The starting design is a 75-residue minibinder that lies against its target, an F-box protein interaction domain protein from Trifolieae, mainly through two strands and a helix. All structures and effects here come from computation, not experiment.

Target: MSGVFLPDELIAEVLSFLPVQSLMRLRCVCKSWKTLISDKSFVKLHLQRPSRKKHIAVIETEAGYNVVTFPLNHLLENPSVTIATNSYYRLEYKDCSRVVGSCNGLLCLLGYSYLRNHDETVFWFHIWNPATRIISKKLGTCHQPCRPGKLTFSFGYDISTRTYNAVVLCSREVKVFRFGDNIWRKIVSFTPYNLLDTLGCSYVNQGVHLSGTVNWISIYLKDVTVEKFVIISLDLATETYRKLLPPPGAVNLVSRYTEPTIAVLLDRLCFSHHFKETHFVIWQMIEFGVEQSWTQFLKISFQNLQVDNFSEYYLFPFCLSENGETLIFASYVGHKAILYNLKTNRVKKAIGSAITWCYSKDYVESLASIC

Starting design: MRKIIRSYKGVEVLVIFDDKRRDGKQDVYTFIRYNGRLISLFLIPLDIKEEDYDEFADLIFRDALKDLGIKYEEQ

The predicted pose of the binder on its target:
């Protein structure tokens, strides 16, 4: 019988439907499969397959900073048991206090120290793939002469160079760190006179990645009697930015409890705000970059969310389940998440004294790496 | 948990020093309000002694006033 072999392209097509865990085991079969599964084209092909389950990476702060990962559906089924169990994978003691973002199954972990005597922040990154359990060394160590609260971080993928990038905004400049060549670059299209100088940047208003852009909210605070919110969208490939207007129906954006926020929920840019201190409102941009495509996604009273204490008023939309049925709200302050079922209007709460949701992210499993 | 509040000409700064963790570090929450509006919220993990809490809160407060263009008049 003459040997029949499959072309590498057909082998890749078949393997691309397998879970990451299975592919990690198959790398041990032979050198050719190890090479194929590690190839960037295969990683991309695998990422493009449908029905990837979401996972959550939470920051646990009881004894330093640890990252715990678990499947989203475990949280949806039994939120209190899920966050209390110690059976999930735990990345311990990396001195990273927060997950800046996730992209293609990679998590950008941020560590920083505030050097009070010099009014200086030192920060660094680790890139972590929880599915493959591969973590980078400390990367991008940088000193900024400011408090951490004046720094906005985001993490994204530059389609043109096929590289992962961290973007850091401060009041005077925007800098990009490319993972791979490990070089900092200042974005020249941003000058001090063109940047919005704002105190409104907070940890929850970090930049969000969508389709080769990183996006963040900015406000004008120079004239404190007038404020306007804009969304700054930086294209990672061109290193140019544009301004996107908030939803035209978004009114009463000023709140005692929280700023407006943006998030990416099921691949759509979302804008959320309080309405008359009684409701939480989420808008989604159906077609990215088209301001007329803003559509109200949700308007829900704080009473229907069962918000009954101070820490719950500092809410932001954390993630939306794969089937679009459950929206998770998290608190900036405290250790609480609210699981809201959009079809049944049922509310569940996930309460864990060691979990800091404002530092946490959702992700999908992948074979991606920064190399 | 210790809370420190500073106010001047419509600016309110609240700093919350959470309880220390077993590694001796703590989360410090900083809220800046102007005319009743929350304009900044951030969290800083610090290794800071209780004797320095007031000085740190004052630092955040003076920086907030400076960013808003408000001159602080000391007595």
């Amino acid at each position: 019988m003459s040997g029949v072999f499959l072309p590498d392209e057909l082998i890749a097509e078949v393997l691309s439907f397998l879970p990451v865990q299975s592919l990690m085991r198959l790398r041990c079969v032979c050198k050719s499969w190890k090479t194929l599964i590690s190839d960037k084209s295969f990683v991309k092909l695998h990422l493009q397959r449908p029905s990837r389950k979401k996972h959550i990476a939470v920051i646990e702060t009881e004894a330093g900073y640890n990252v715990v990962t678990f499947p989203l559906n475990h949280l949806l089924e039994n939120p209190s048991v899920t966050i209390a169990t110690n059976s999930y994978y735990r990345l311990e003691y990396k001195d990273c206090s927060r997950v800046v973002g996730s992209c293609n199954g990679l998590l950008c972990l941020l560590g920083y120290s505030y050097l009070r005597n010099h009014d200086e922040t030192v920060f660094w990154f680790h890139i972590w793939n929880p599915a493959t359990r591969i973590i980078s060394k400390k990367l991008g160590t940088c000193h900024q002469p400011c408090r951490p609260g004046k720094l906005t971080f985001s993490f994204g993928y530059d389609i043109s160079t096929r590289t992962y990038n961290a973007v850091v905004l401060c009041s005077r400049e925007v800098k990009v760190f490319r993972f791979g060549d490990n070089i900092w670059r200042k974005i020249v299209s941003f000058t001090p006179y063109n940047l919005l100088d704002t105190l409104g940047c907070s940890y929850v208003n970090q930049g969000v990645h969508l389709s080769g852009t990183v996006n963040w909210i900015s406000i004008y605070l120079k004239d404190v009697t007038v404020e306007k919110f804009v969304i700054i969208s930086l294209d990672l490939a061109t290193e140019t930015y544009r301004k996107l207007l908030p939803p035209p129906g978004a009114v009463n954006l000023v709140s005692r409890y929280t700023e407006p926020t943006i998030a990416v929920l099921l691949d759509r840019l979302c804008f959320s705000h309080h309405f008359k201190e009684t409701h939480f409102v989420i808008w989604q941009m159906i077609e990215f970059g088209v301001e007329q495509s803003w559509t109200q996604f949700l308007k829900i009273s704080f009473q229907n969310l069962q918000v009954d204490n101070f820490s719950e008023y500092y809410l932001f939309p954390f993630c939306l389940s794969e089937n679009g049925e459950t929206l998770i709200f998290a608190s900036y302050v405290g250790h609480k998440a609210i699981l809201y079922n959009l079809k049944t209007n049922r509310v569940k709460k996930a309460i864990g004294s060691a979990i800091t949701w404002c530092y946490s992210k959702d992700y999908v499993e992948s074979l991606a790496s920064i190399c | 948990m210790r809370k420190i509040i500073r106010s001047y000409k419509g600016v309110e700064v609240l700093v919350i020093f959470d309880d220390k963790r077993r590694d001796g570090k703590q989360d410090v929450y900083t809220f800046i309000r102007y005319n009743g509006r929350l304009i900044s919220l951030f969290l800083i993990p610090l290794d800071i002694k209780e004797e320095d809490y007031d000085e740190f809160a004052d630092l955040i407060f003076r920086d907030a006033l400076k960013d808003l263009g408000i001159k602080y008049e000391e007595q």

On the binder's third and fourth strands, Tyr29, Phe31, Leu38 and Leu41 cover a target patch formed by Tyr314, Tyr332 and Val333. On its helix, Asp52, Asp63 and Asp67 pair with the target's positively charged Arg116, Arg147 and Lys150. Each variant is compared with the parent sequence, the best design up to that point.

Q: Compare the Phe42→Trp/Leu46→Ala variant with the parent sequence: which is predicted to bind more tightly?

A: Neither; they look equivalent. On the fourth strand, tryptophan keeps phenylalanine's contacts with target Gly149 and Tyr203 and also reaches Arg147, while the small alanine lets go of target Tyr114. Gain and loss may cancel, and the parent stays.

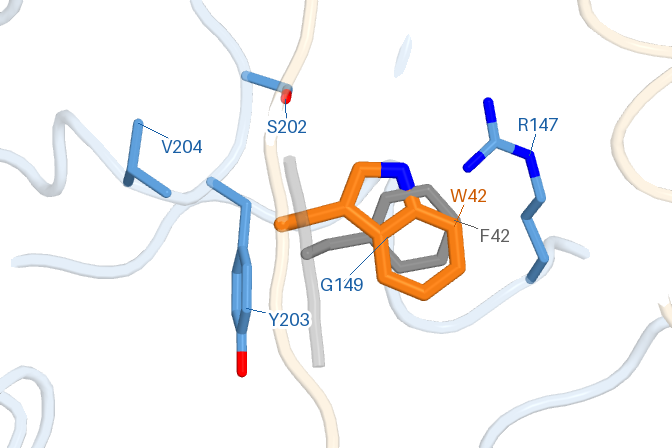
Phe42→Trp near target Arg147, Gly149 and Tyr203, with the old side chain gray, the new one orange and target residues blue. Dashes in these pictures mark polar contacts in a single prediction; the text goes by what most predictions agree on, which may be fewer bonds.

Q: Is the Phe31→Asn/Leu46→Glu/Asp63→Glu/Leu68→Gln variant predicted to be a stronger binder?

A: No, a weaker one. Three hydrophobic residues turn polar: Phe31 lay against target Tyr314 and Val333, Leu46 against Tyr114, and Leu68 against Leu199. Losing that packing could be costly, but the variant has no reliable modelled placement, so its contacts are unknown.

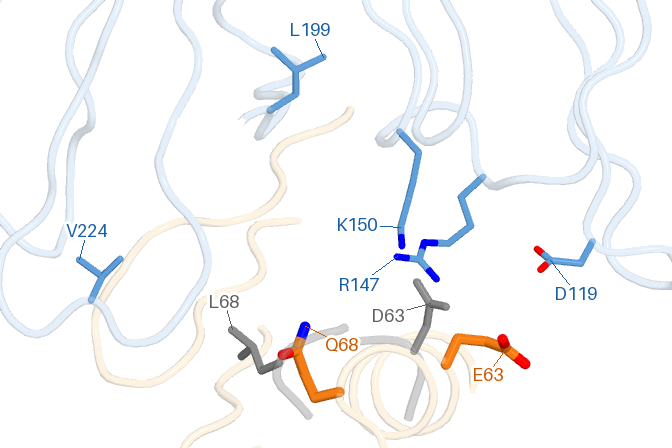
Asp63→Glu/Leu68→Gln near target Arg147, Lys150 and Leu199.

Q: With Lys25→Tyr/Asp47→Glu/Phe56→Asn/Asp67→Asn, would you expect a stronger or weaker binder?

A: Weaker, by prediction. The two loop residues had little contact, but on the helix Phe56 rested on target Tyr114 and Arg116, and Asp67 paired with target Lys150. Asparagine supplies neither ring nor charge, a plausible cause, though the model cannot dock this variant with confidence.

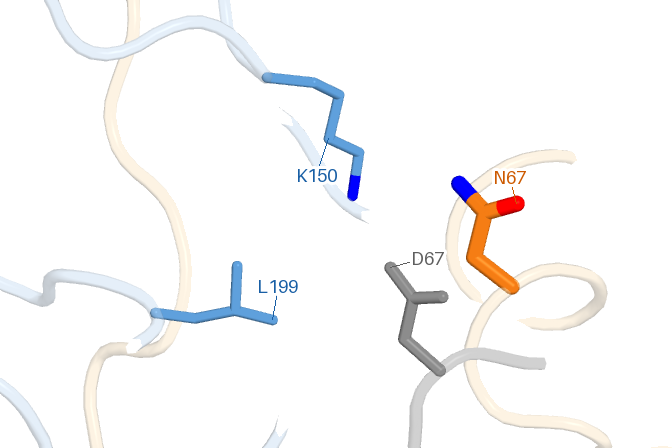
Asp67→Asn near target Lys150 and Leu199.

Q: Should Tyr29→Leu/Arg37→Gln/Asp67→Asn/Leu68→Met go into an affinity-maturation round?

A: No; predicted binding suffers badly. The swaps remove a ring from target Val333 and the charges that paired with target Glu227 and Lys150. No dependable structure emerges, and no single swap can be blamed.

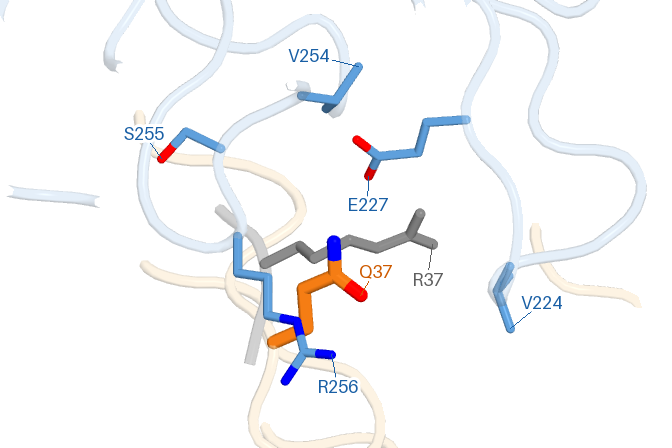
Arg37→Gln near target Val224, Glu227 and Val254.

Q: How does the Arg33→Trp variant stack up against the parent sequence on predicted binding?

A: Ahead of it, so it becomes the parent. This third-strand arginine hydrogen-bonded to target Tyr314 and the backbone of target Arg256. Tryptophan keeps only the backbone bond but also lies against Arg256. An aromatic ring probably suits that positive neighbour better than another positive charge.

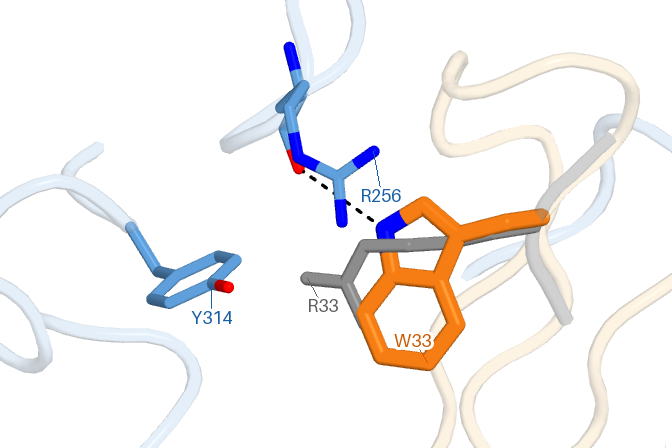
Arg33→Trp near target Arg256 and Tyr314.

Q: Which way does predicted affinity move with Lys25→Leu?

A: It stays about level. The loop lysine only grazed target Tyr65, Asp95 and Tyr112. Leucine settles against Tyr65, but that apparently adds too little, and Lys25 stays.

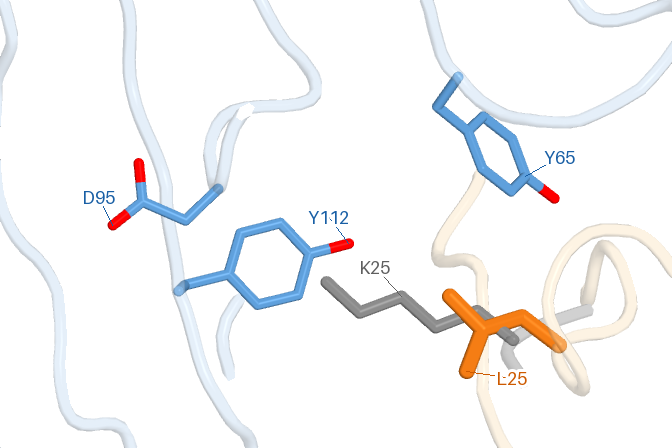
Lys25→Leu near target Tyr65, Asp95 and Tyr112.

Q: Set the Arg37→Trp/Leu41→Gln variant beside the parent sequence: which is expected to bind more tightly?

A: The variant, and both fourth-strand swaps carry forward. Trp37 gives up the salt bridge to target Glu227 but still meets Val254. Gln41 leaves target Tyr314, keeps Tyr332, reaches Val204, and hydrogen-bonds to Thr258 and, through its backbone, Ser202. This partly polar site may welcome an amide, though the swaps share the credit.

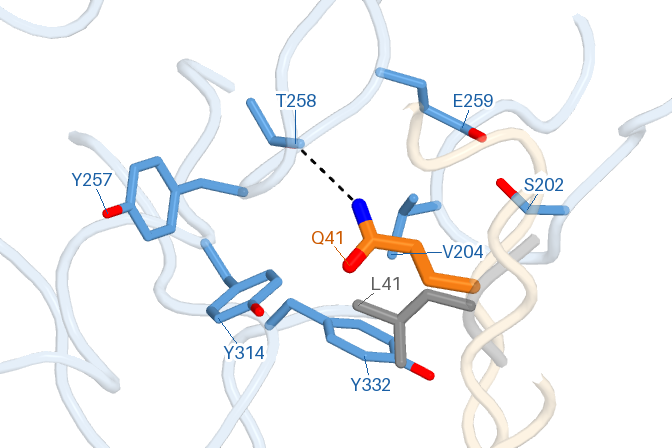
Leu41→Gln near target Ser202, Val204, Thr258 and Tyr332.

Q: Is the Glu12→Gln/Gln26→His/Trp37→Arg/Pro45→Glu variant a stronger binder in the model?

A: No, far weaker. Gln12 loses the salt bridge to target Arg256, and the restored Arg37 merely brushes target Val254 without regaining Glu227. Glu45 trades packing on target Tyr65 for a hydrogen bond to Ser97, and His26 makes no lasting contact. Both weakening the grip near Arg256 and disturbing position 45 could contribute.

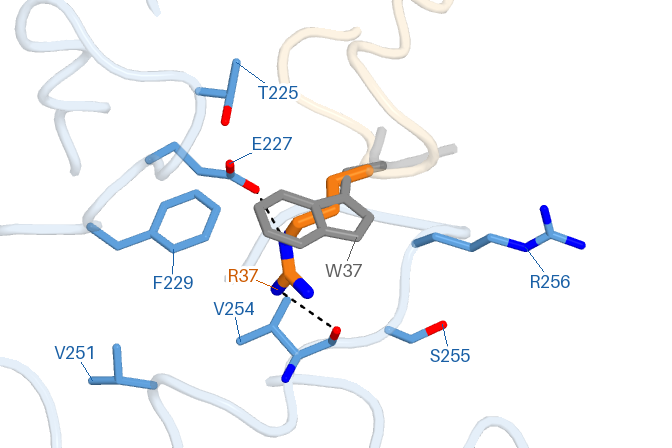
Trp37→Arg near target Phe229, Val254 and Arg256.

Q: If Leu38→Gln were made, would you expect stronger or weaker binding?

A: Weaker, in the prediction. This fourth-strand leucine packed against target Arg256, Thr258 and Tyr314. Glutamine keeps Thr258 and hydrogen-bonds to the backbone of Glu259, while the binder's backbone bond shifts from target Ser255 to Arg256. The new polar contact apparently cannot repay the lost hydrophobic packing.

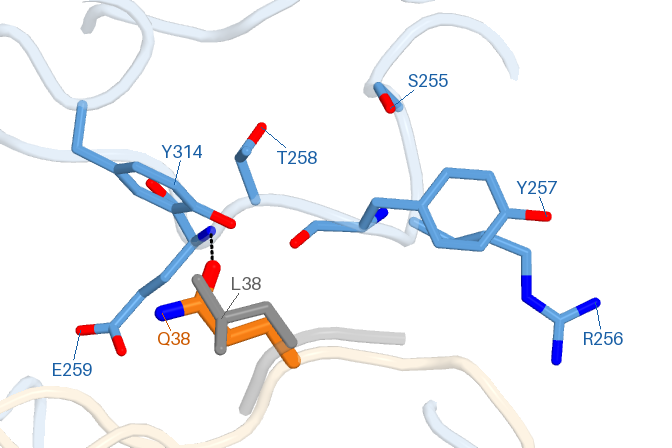
Leu38→Gln near target Arg256, Thr258, Glu259 and Tyr314.

Q: Does Ile39→Tyr belong in an affinity-maturation round?

A: No; it is predicted to undermine binding. Both side chains rest on target Leu199 from the fourth strand, so the local contact does not explain the drop. Farther away, binder Asp23 and Thr30 lose hydrogen bonds, suggesting that the bulkier ring shifts the fit.

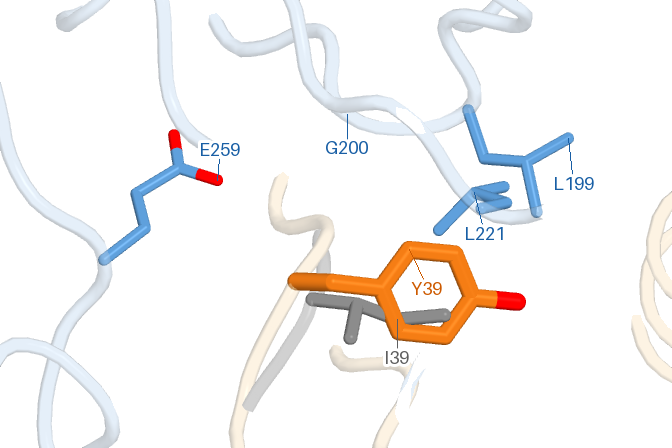
Ile39→Tyr near target Leu199 and Leu221.

Q: Where does the Gly36→Asp/Ser40→Lys/Ile44→Ser/Ile60→Trp variant stand against the parent sequence on computed binding?

A: Ahead, and all four swaps carry forward. In a loop, Asp36 gains a salt bridge to target Arg256. Lys40 reaches target Leu199 and the backbone of Gly200, where serine scarcely made contact. The helix's Trp60 extends beyond target Arg147 to Gly149, Lys150 and Leu199. Ser44 surrenders isoleucine's packing around target Pro148, so the gains seem to outweigh a loss, although none is tested alone.

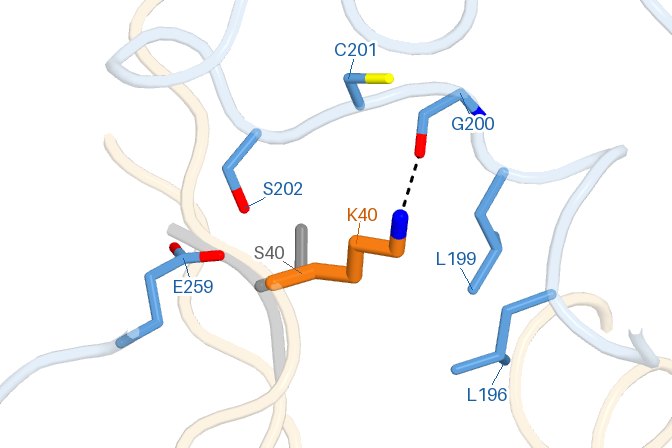
Ser40→Lys near target Leu199 and Gly200.

Q: In which direction does modelled affinity go with Glu55→Phe?

A: Sharply downward. The helix glutamate formed a salt bridge with target Arg116, whereas phenylalanine only leans on it. Binder Lys40 also loses its target contacts. This arginine seems to need an opposite charge here more than a ring.

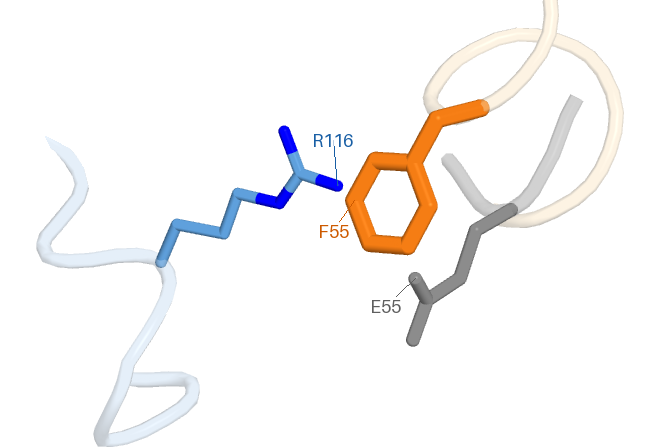
Glu55→Phe near target Arg116.

Q: Between the Lys40→Tyr/Phe42→Ile/Phe56→Thr/Leu59→His variant and the parent sequence, which is predicted to hold the target more tightly?

A: The parent, by a wide margin. Its Lys40 bonded to target Gly200, Phe42 covered target Gly149, and Phe56 and Leu59 lay against target Arg147. Removing two rings may thin this packing, but the variant's placement is too uncertain to tell.

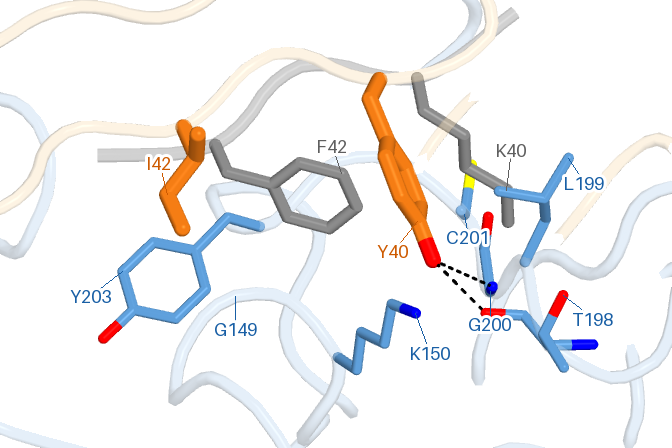
Lys40→Tyr/Phe42→Ile near target Gly149, Leu199 and Gly200.

Q: On the current parent sequence, does Leu38→Gln give a stronger predicted binder?

A: No, a weaker one again. Glutamine now only skims target Arg256, Thr258 and Tyr314, and the backbone bond to Ser255 disappears. The same result in two backgrounds suggests that this site prefers a hydrophobic side chain.

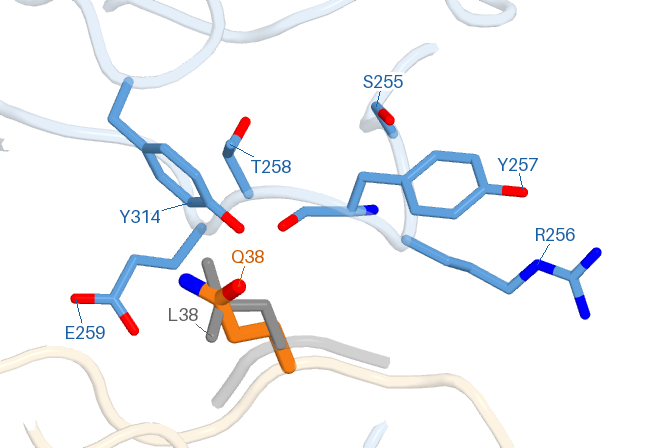
Leu38→Gln near target Ser255, Arg256, Thr258 and Tyr314.

Q: With Asp36→Glu, would you call the modelled binder stronger or weaker?

A: Weaker. Both acids pair with target Arg256, but binder Gln41 loses its backbone bonds to target Ser202 and Tyr203. Perhaps the longer side chain holds its salt bridge at the expense of the adjoining strand's alignment.

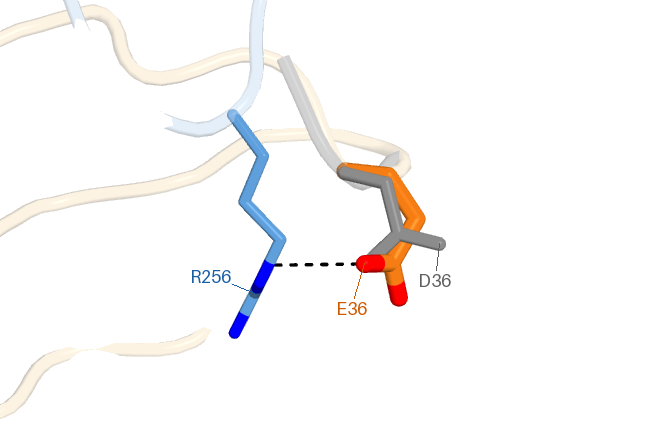
Asp36→Glu near target Arg256.

Q: Should Thr30→Ser go forward into affinity maturation?

A: No; predicted binding falls steeply. Neither residue touches the target consistently, so direct contacts offer no explanation. Branched threonine favors strands more than serine does and may steady the third strand, which would fit binder Tyr29 and Leu43 losing their packing on target Tyr332.

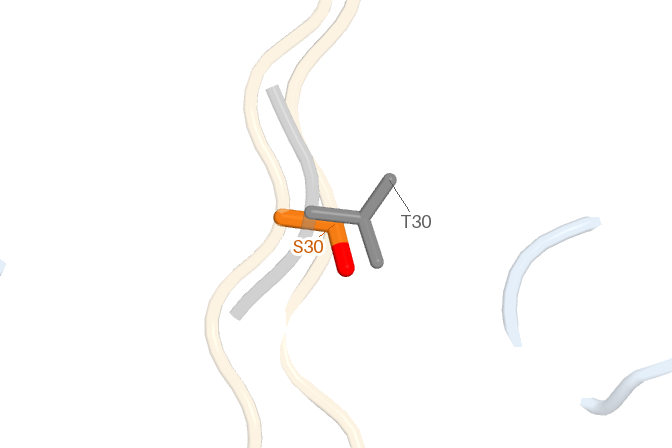
Thr30→Ser, with no target residue close enough to be drawn.

The best design overall carries Arg33→Trp/Gly36→Asp/Arg37→Trp/Ser40→Lys/Leu41→Gln/Ile44→Ser/Ile60→Trp. It is predicted to bind far better than the starting design, with a confidently modelled interface.

Final design: MRKIIRSYKGVEVLVIFDDKRRDGKQDVYTFIWYNDWLIKQFLSPLDIKEEDYDEFADLWFRDALKDLGIKYEEQ

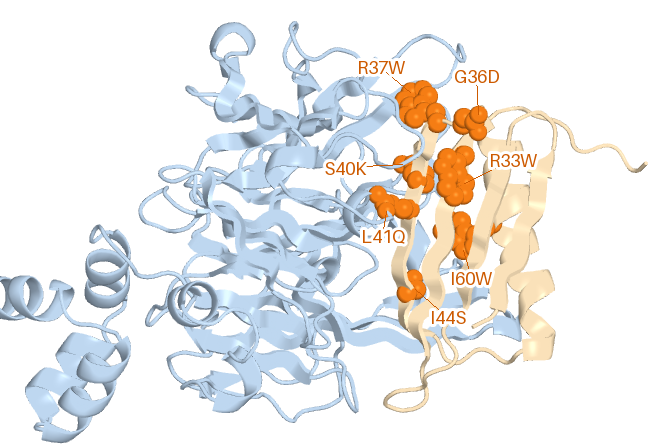
The whole final complex, with the target pale blue, the binder pale orange and side chains that differ from the start as orange spheres.

So what does this target want? Around its Arg256, the predictions favor a binder with tryptophan at 33, hydrophobic leucine at 38 and acids at 12 and 36, with aspartate preferred to glutamate at 36. Around its Arg116, Arg147 and Lys150, they favor a helix that mixes acids at 52, 55 and 63 with rings at 56 and 60. Of these helix positions, only 55 is tested alone.

Between those regions, binder Tyr29 and Phe31 cover target Tyr332 and Val333, while the fourth strand makes backbone hydrogen bonds through positions 38 and 41 to 43. Binder Trp37, Lys40 and Gln41 suit this strand in the models, though each is supported only as part of a group.

The predictions argue against glutamine at binder position 38, tyrosine at 39, phenylalanine at 55 and stripping several hydrophobic contacts at once. They also favor keeping Thr30, a reminder that a residue can matter without steadily touching the target.